Mutating a minibinder against a DUF3820 family protein

The target is a DUF3820 family protein from Pseudomonadota: MNPEKLKLLVAREMPFGKYQGRLLADLPGDYLNWFARQGFPAGELGSLLALMHEIDHNGLSALLDPLRTRPREPLRPGPSKTPIRFN

The starting minibinder is: GNEEEEEFEFESEEEYLRFLMTLLKAIRNKSFRRSREFREFLRKVSKNPKLARIVRRAIERSR

Backbone model:
């Protein structure tokens, strides 16, 4: 599996349907389950929805939070990267 | 301000993504759960109680 798919879950928006415009990682579990029962769409979107369904189904959604875009801290100018923290 | 940081943290996004990939592999592949790689993964996870709880529940659900 491509690690970039995990980042896409918190970057891509649902392009259609009841939750159009919502991040894929923010889609409700019941909605993802519905796709699992009837079939995920073809192509990249379908693979992302299947991955998100797997993450949600196993209770892992909170593990996506460190990958979400965060506001830059204006009081800390500089080139250093901020470590990823899980709290 | 307060500087109460968890001692355990990932040093980079790449490290964290690798961590998540290992967990998903273990969910998908029960034989991998017996590997040395996954045992080392669990040892690292045990350093953060919140993370350990999430991982343990996921493994139990996928048995």

All structures and binding effects described here are computed predictions rather than measurements.

Is R28Q in the binder a good idea or a bad one? A bad one: predicted binding drops. In helix 2, R28 forms a salt bridge with target E54. Glutamine still touches E54 but has no charge, so losing the ion pair probably explains the drop.

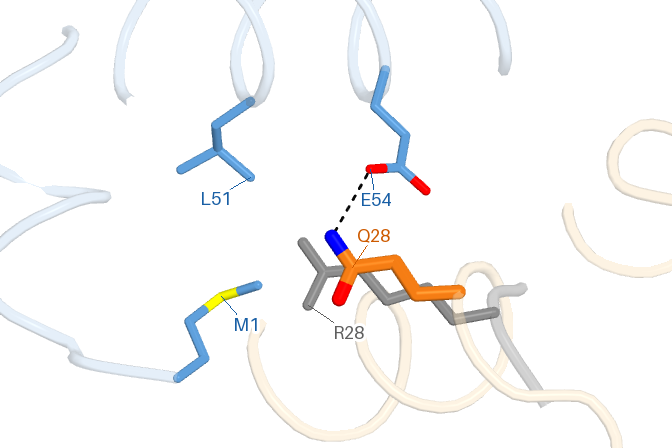
R28Q near target M1, L51 and E54, with the old side chain gray, the new one orange and target residues blue. The close-ups each come from a single predicted structure, whose polar contacts are dashed; a bond that most other predictions lack is treated as absent in the text.

Which way does binding move with L24W? Sharply downward, in the prediction. L24, also in helix 2, touches target M1, whereas tryptophan reaches target L51, E54, I55 and L60 instead. The broader contact does not pay off, perhaps because the rigid ring fits poorly here.

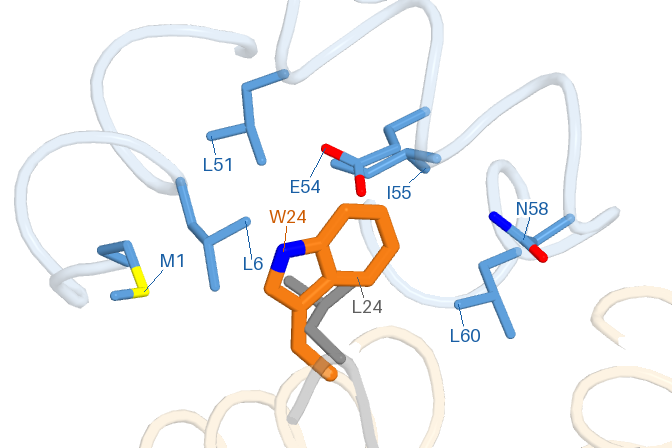
L24W among target M1, L51, E54, I55 and L60.

Imagine the starting design with only K50R+A58V. How would its affinity compare? It is predicted to be lower. In helix 5, K50 meets target F86 and N87 and hydrogen-bonds to the N87 backbone, while arginine finds no lasting partner. Valine keeps alanine's contact with target L60, but binder R61 leaves target N58. Either mutation could be responsible.

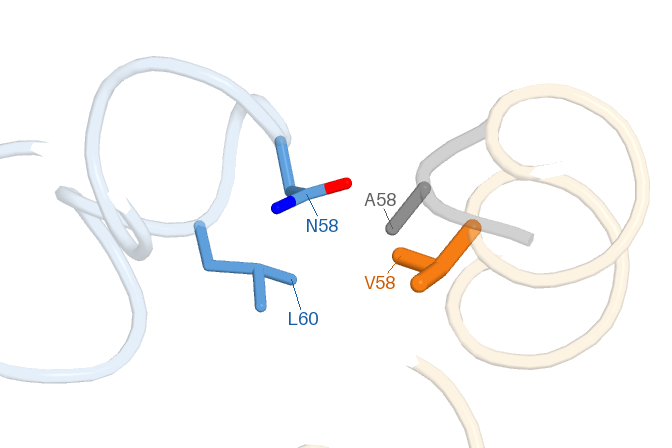
A58V beside target N58 and L60.

Is E9M+L17Y+R28I a gain, a loss or neutral? A large predicted loss. Salt bridges from the binder's loop residue E9 to target R85 and from R28 to target E54 disappear. In helix 2, L17 nestles against target P3, L6, K7 and L67, but tyrosine keeps only K7 and L67. Lost charge pairing and poorer hydrophobic fit may both contribute.

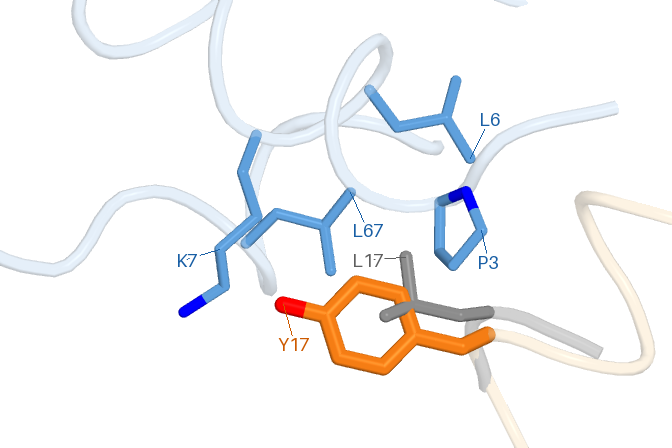
L17Y among target P3, L6, K7 and L67.

Does L24T+R28L+A58L disrupt association? Yes, modelled association is far weaker. These positions still touch target M1, E54 and L60 respectively, but the salt bridge is gone and the binder shifts. It gains contacts with target I84 and F86 while losing some with L6, L60 and L63, apparently a poor exchange.

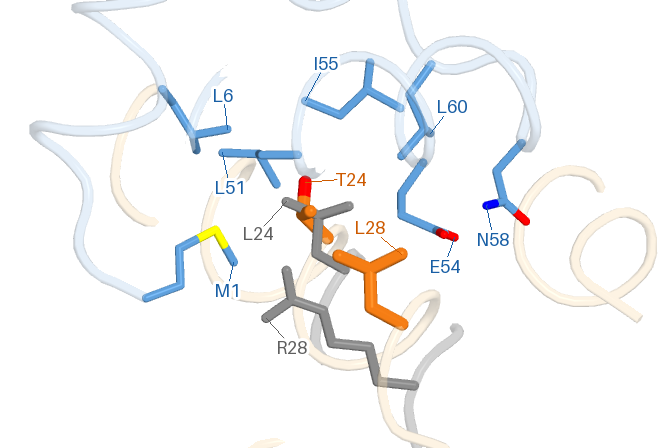
L24T and R28L near target M1, E54 and L60.

Does E13V+K50E hurt or help? Neither, by prediction. In helix 2, E13 gives up target I84 and a salt bridge with target K7, and valine meets target F86 instead. Binder position 50 loses its hold on target F86 and N87. Some salt bridges, it seems, can be spared or compensated for.

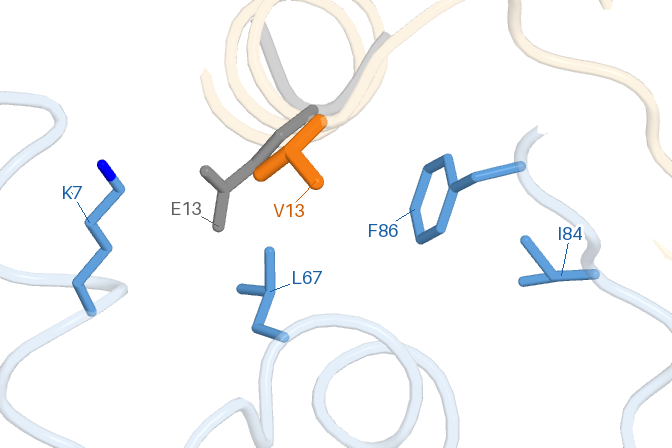
E13V with target K7, L67, I84 and F86.

Is E5D+E11P a good idea or a bad one? Neither, really: computed binding holds steady, and the starting design remains the current lead. In helix 1, the shorter aspartate loses E5's salt bridge with target R85, suggesting that this pair adds little. Binder loop position 11 only grazes target P83 either way.

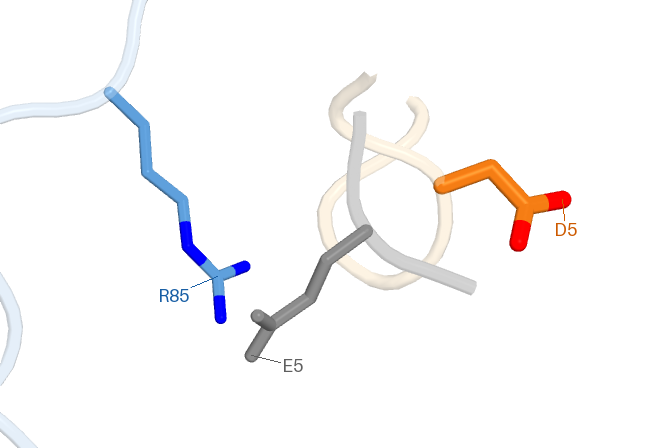
E5D near target R85.

In which direction does G1S+E5L move binding? Upward, as modelled, and this variant becomes the current lead. G1 had no stable partner, but S1 forms a backbone-to-backbone hydrogen bond with target P66. Binder position 5 trades its salt bridge with target R85 for contact with that same proline, whose nonpolar ring suits leucine. Together they may anchor the binder's N-terminus.

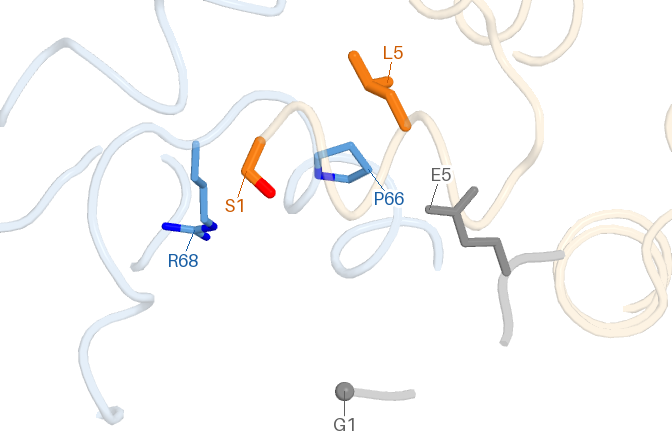
G1S and E5L near target P66 and R68, with the old binder laid onto the new pose.

Suppose the current lead gains M21Q+I27T+R28N. How would affinity compare? It is expected to be much lower. M21 lies against target M1, P3 and L6; glutamine adds a hydrogen bond to the M1 backbone but loses L6. Threonine keeps contact with target N58, while asparagine cannot form the salt bridge to target E54. Helix 2 plausibly suffers from losing both nonpolar surface and charge.

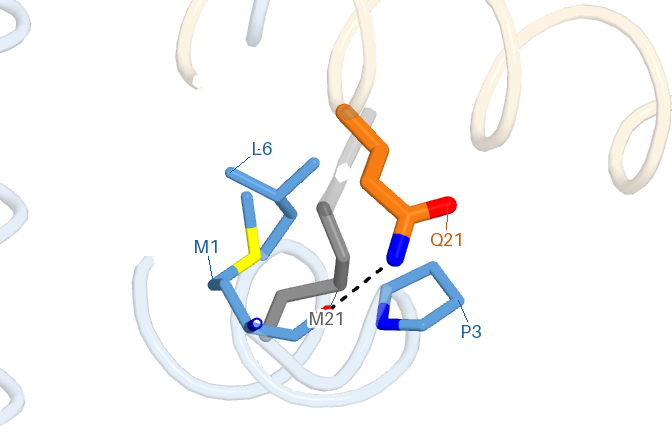
M21Q beside target M1, P3 and L6.

Would you call I27L a gain, a loss or neutral? A predicted gain, and it is carried forward. Both isomers touch target N58 from helix 2, so the contacts do not explain the difference. Leucine's greater preference for helices is one possibility.

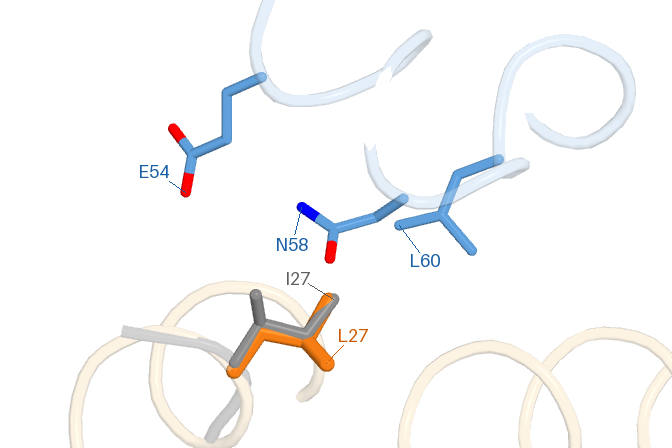
I27L near target E54, N58 and L60.

Does E13Y+L20Y+L24E disrupt association? Yes, severely in the prediction, which yields no reliable bound arrangement. Previously, E13 paired with target K7, L20 sat against target L6 and L63, and L24 skimmed a largely hydrophobic patch. Added bulk and charge may suit these surfaces badly, but the new contacts are unknown.

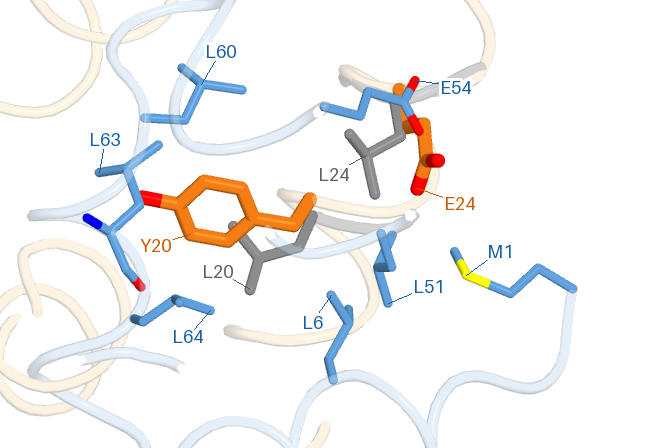
L20Y and L24E near target L6, E54, L60 and L63, with the variant laid onto the earlier design's pose.

Does E13Q+I54F+R61L help or hurt? It hurts predicted binding greatly. Glutamine keeps target L67 but loses the salt bridge to K7. Phenylalanine adds target L60 to I54's contact with target L63, and leucine drops R61's faint contacts around target N58. Binder S1 and E4 also leave target P66, which may matter more than these local changes.

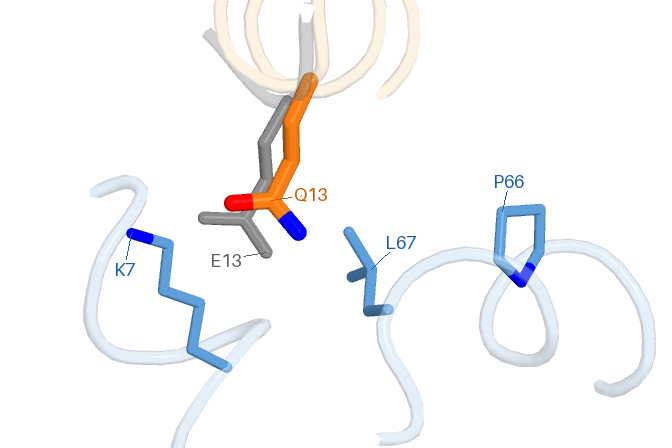
E13Q near target K7, P66 and L67.

E4M+Y16F+R61Q: good idea or bad? Bad, as computed binding falls steeply. In helix 1, methionine retains E4's contacts with target D65 and P66, and binder position 61 stays peripheral. In helix 2, phenylalanine still meets target L63, P66 and L67, but lacks the hydroxyl that bonds Y16 to the target L63 backbone. That bond is a plausible cause, though it is not tested alone.

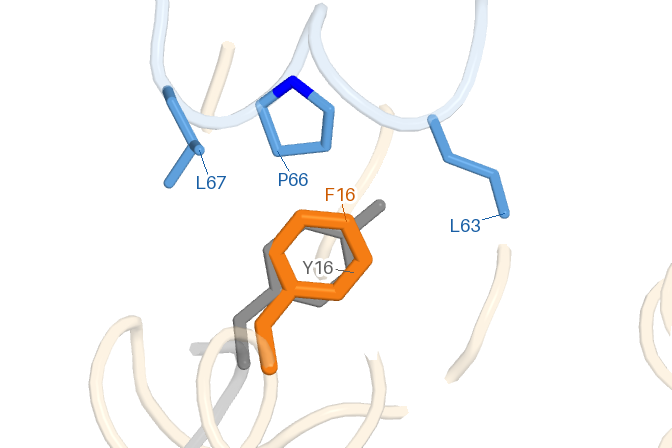
Y16F against target L63, P66 and L67.

Where does S1G+L5E+E13L take binding? Far downward, according to the prediction. Restoring the original residues at binder positions 1 and 5 removes backbone bonds to target P66 and R68 and the leucine contact with P66. Binder E4 and F8 lose that proline too. L13 keeps target L67 but not the salt bridge to K7. The pattern fits a released N-terminal anchor.

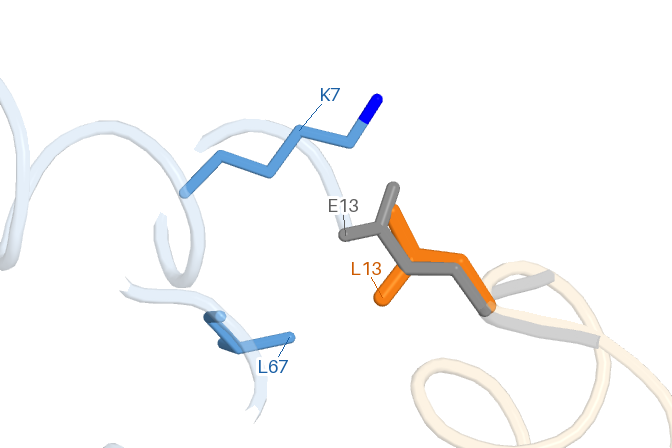
E13L near target K7 and L67, with the old binder laid onto the new pose.

Picture the current lead with E4L+L27M. How would its affinity compare? Modelled affinity is lower. Binder position 4 exchanges target D65 for L63 while keeping P66, and methionine reaches target L60 as well as N58. However, binder S1 and F8 lose target P66, which may outweigh the new contacts.

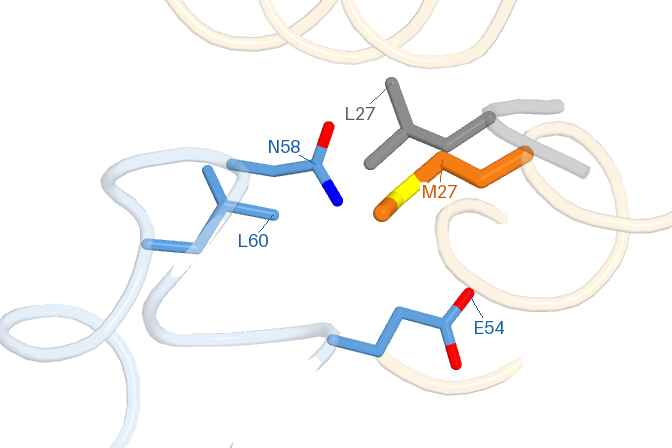
L27M near target E54, N58 and L60.

Is S31E a gain, a loss or neutral? Neutral in the prediction, so it is not kept. Neither serine nor glutamate at this helix 3 position makes lasting contact with the target.

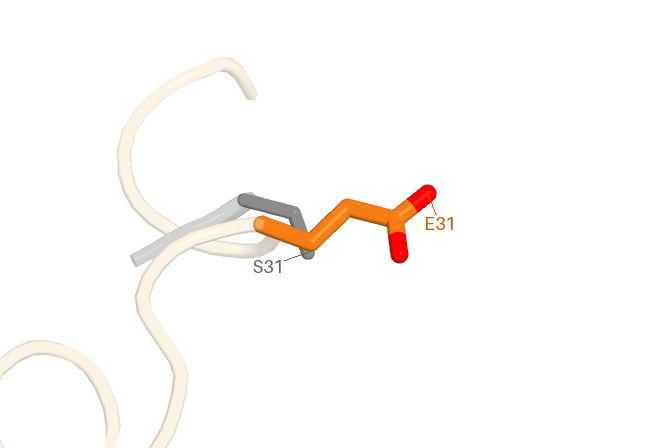
S31E, with no target residue close enough to be drawn.

Does Y16F+I54S+R61Q disrupt association? Yes, it is predicted to weaken. Phenylalanine again forfeits the hydrogen bond to target L63. Serine gives up I54's contact with that residue and only brushes target L60, while binder Q61 remains marginal. Suspicion falls on the missing hydroxyl again, although both Y16F variants also carry R61Q.

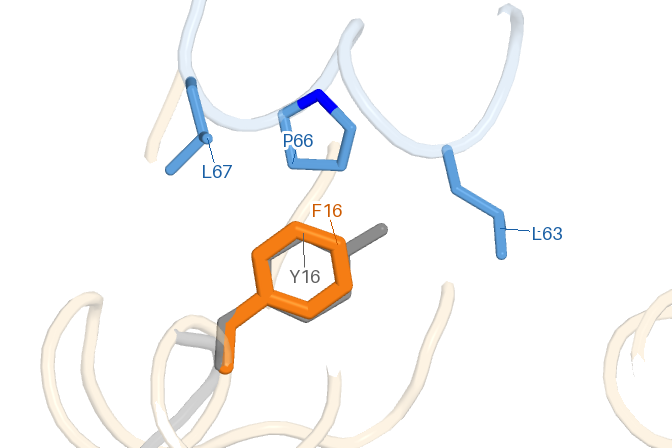
Y16F beside target L63, P66 and L67.

Does L5V+L23S hurt or help? It hurts badly, as computed. Valine loses L5's contact with target P66, and binder S1 and E4 come away as well. In helix 2, serine loses L23's contact with target L60. Both sites may need leucine's nonpolar reach, but their effects cannot be separated.

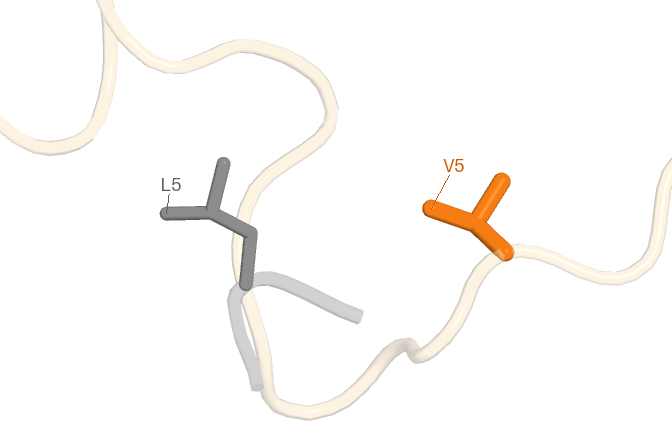
L5V, with the old binder laid onto the new pose and no target residue close enough to be drawn.

Is F8Y+E13V+S62A a good idea or a bad one? A good one: predicted affinity rises, and all three mutations are kept. In helix 1, tyrosine adds target L63 to F8's contact with target P66, and binder F19 now meets L63 too. Valine drops the salt bridge to target K7 and only grazes L67, while binder position 62 stays out of contact. Fuller coverage of target L63 may explain the gain, though no single mutation can take the credit.

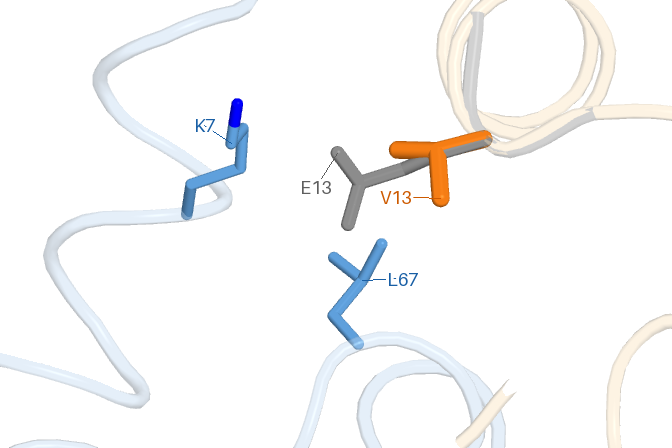
E13V near target K7 and L67.

The best design overall carries G1S+E5L+F8Y+E13V+I27L+S62A. It is predicted to bind far better than the start, with a confidently modelled interface.

Its sequence is: SNEELEEYEFESVEEYLRFLMTLLKALRNKSFRRSREFREFLRKVSKNPKLARIVRRAIERAR

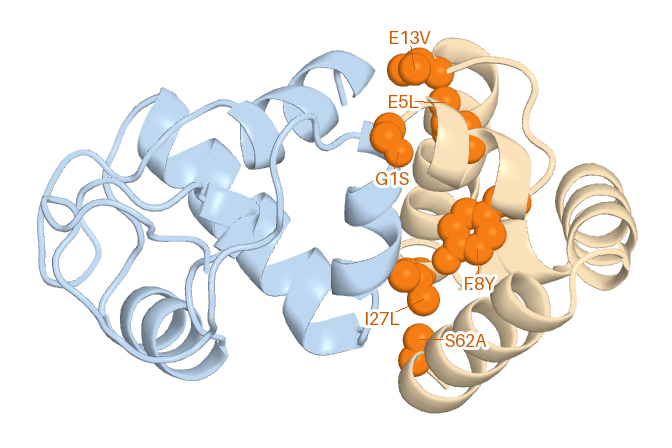
The final complex, with the target pale blue, the binder pale orange and side chains that differ from the start as orange spheres.

What, then, does this target want from a binder? The predictions favor a nonpolar face on helix 2, where L17, F19, L20, M21 and L23 cover target M1, P3, L6, L60, L63 and L67, supported by binder I54. They favor tyrosine at position 16 to bond with the target L63 backbone, leucine at 27 beside target N58, and arginine at 28 to pair with target E54. At the binder's N-terminus, they favor the S1 backbone and the E4, L5 and Y8 side chains gathered around target P66.

Salt bridges to target K7 and R85 appear dispensable. The predictions argue against tryptophan at binder position 24 and against removing the charge at 28. Less certainly, since those mutations came in groups, they also disfavor making helix 2's nonpolar face more polar, removing the Y16 hydroxyl or loosening the hold on target P66.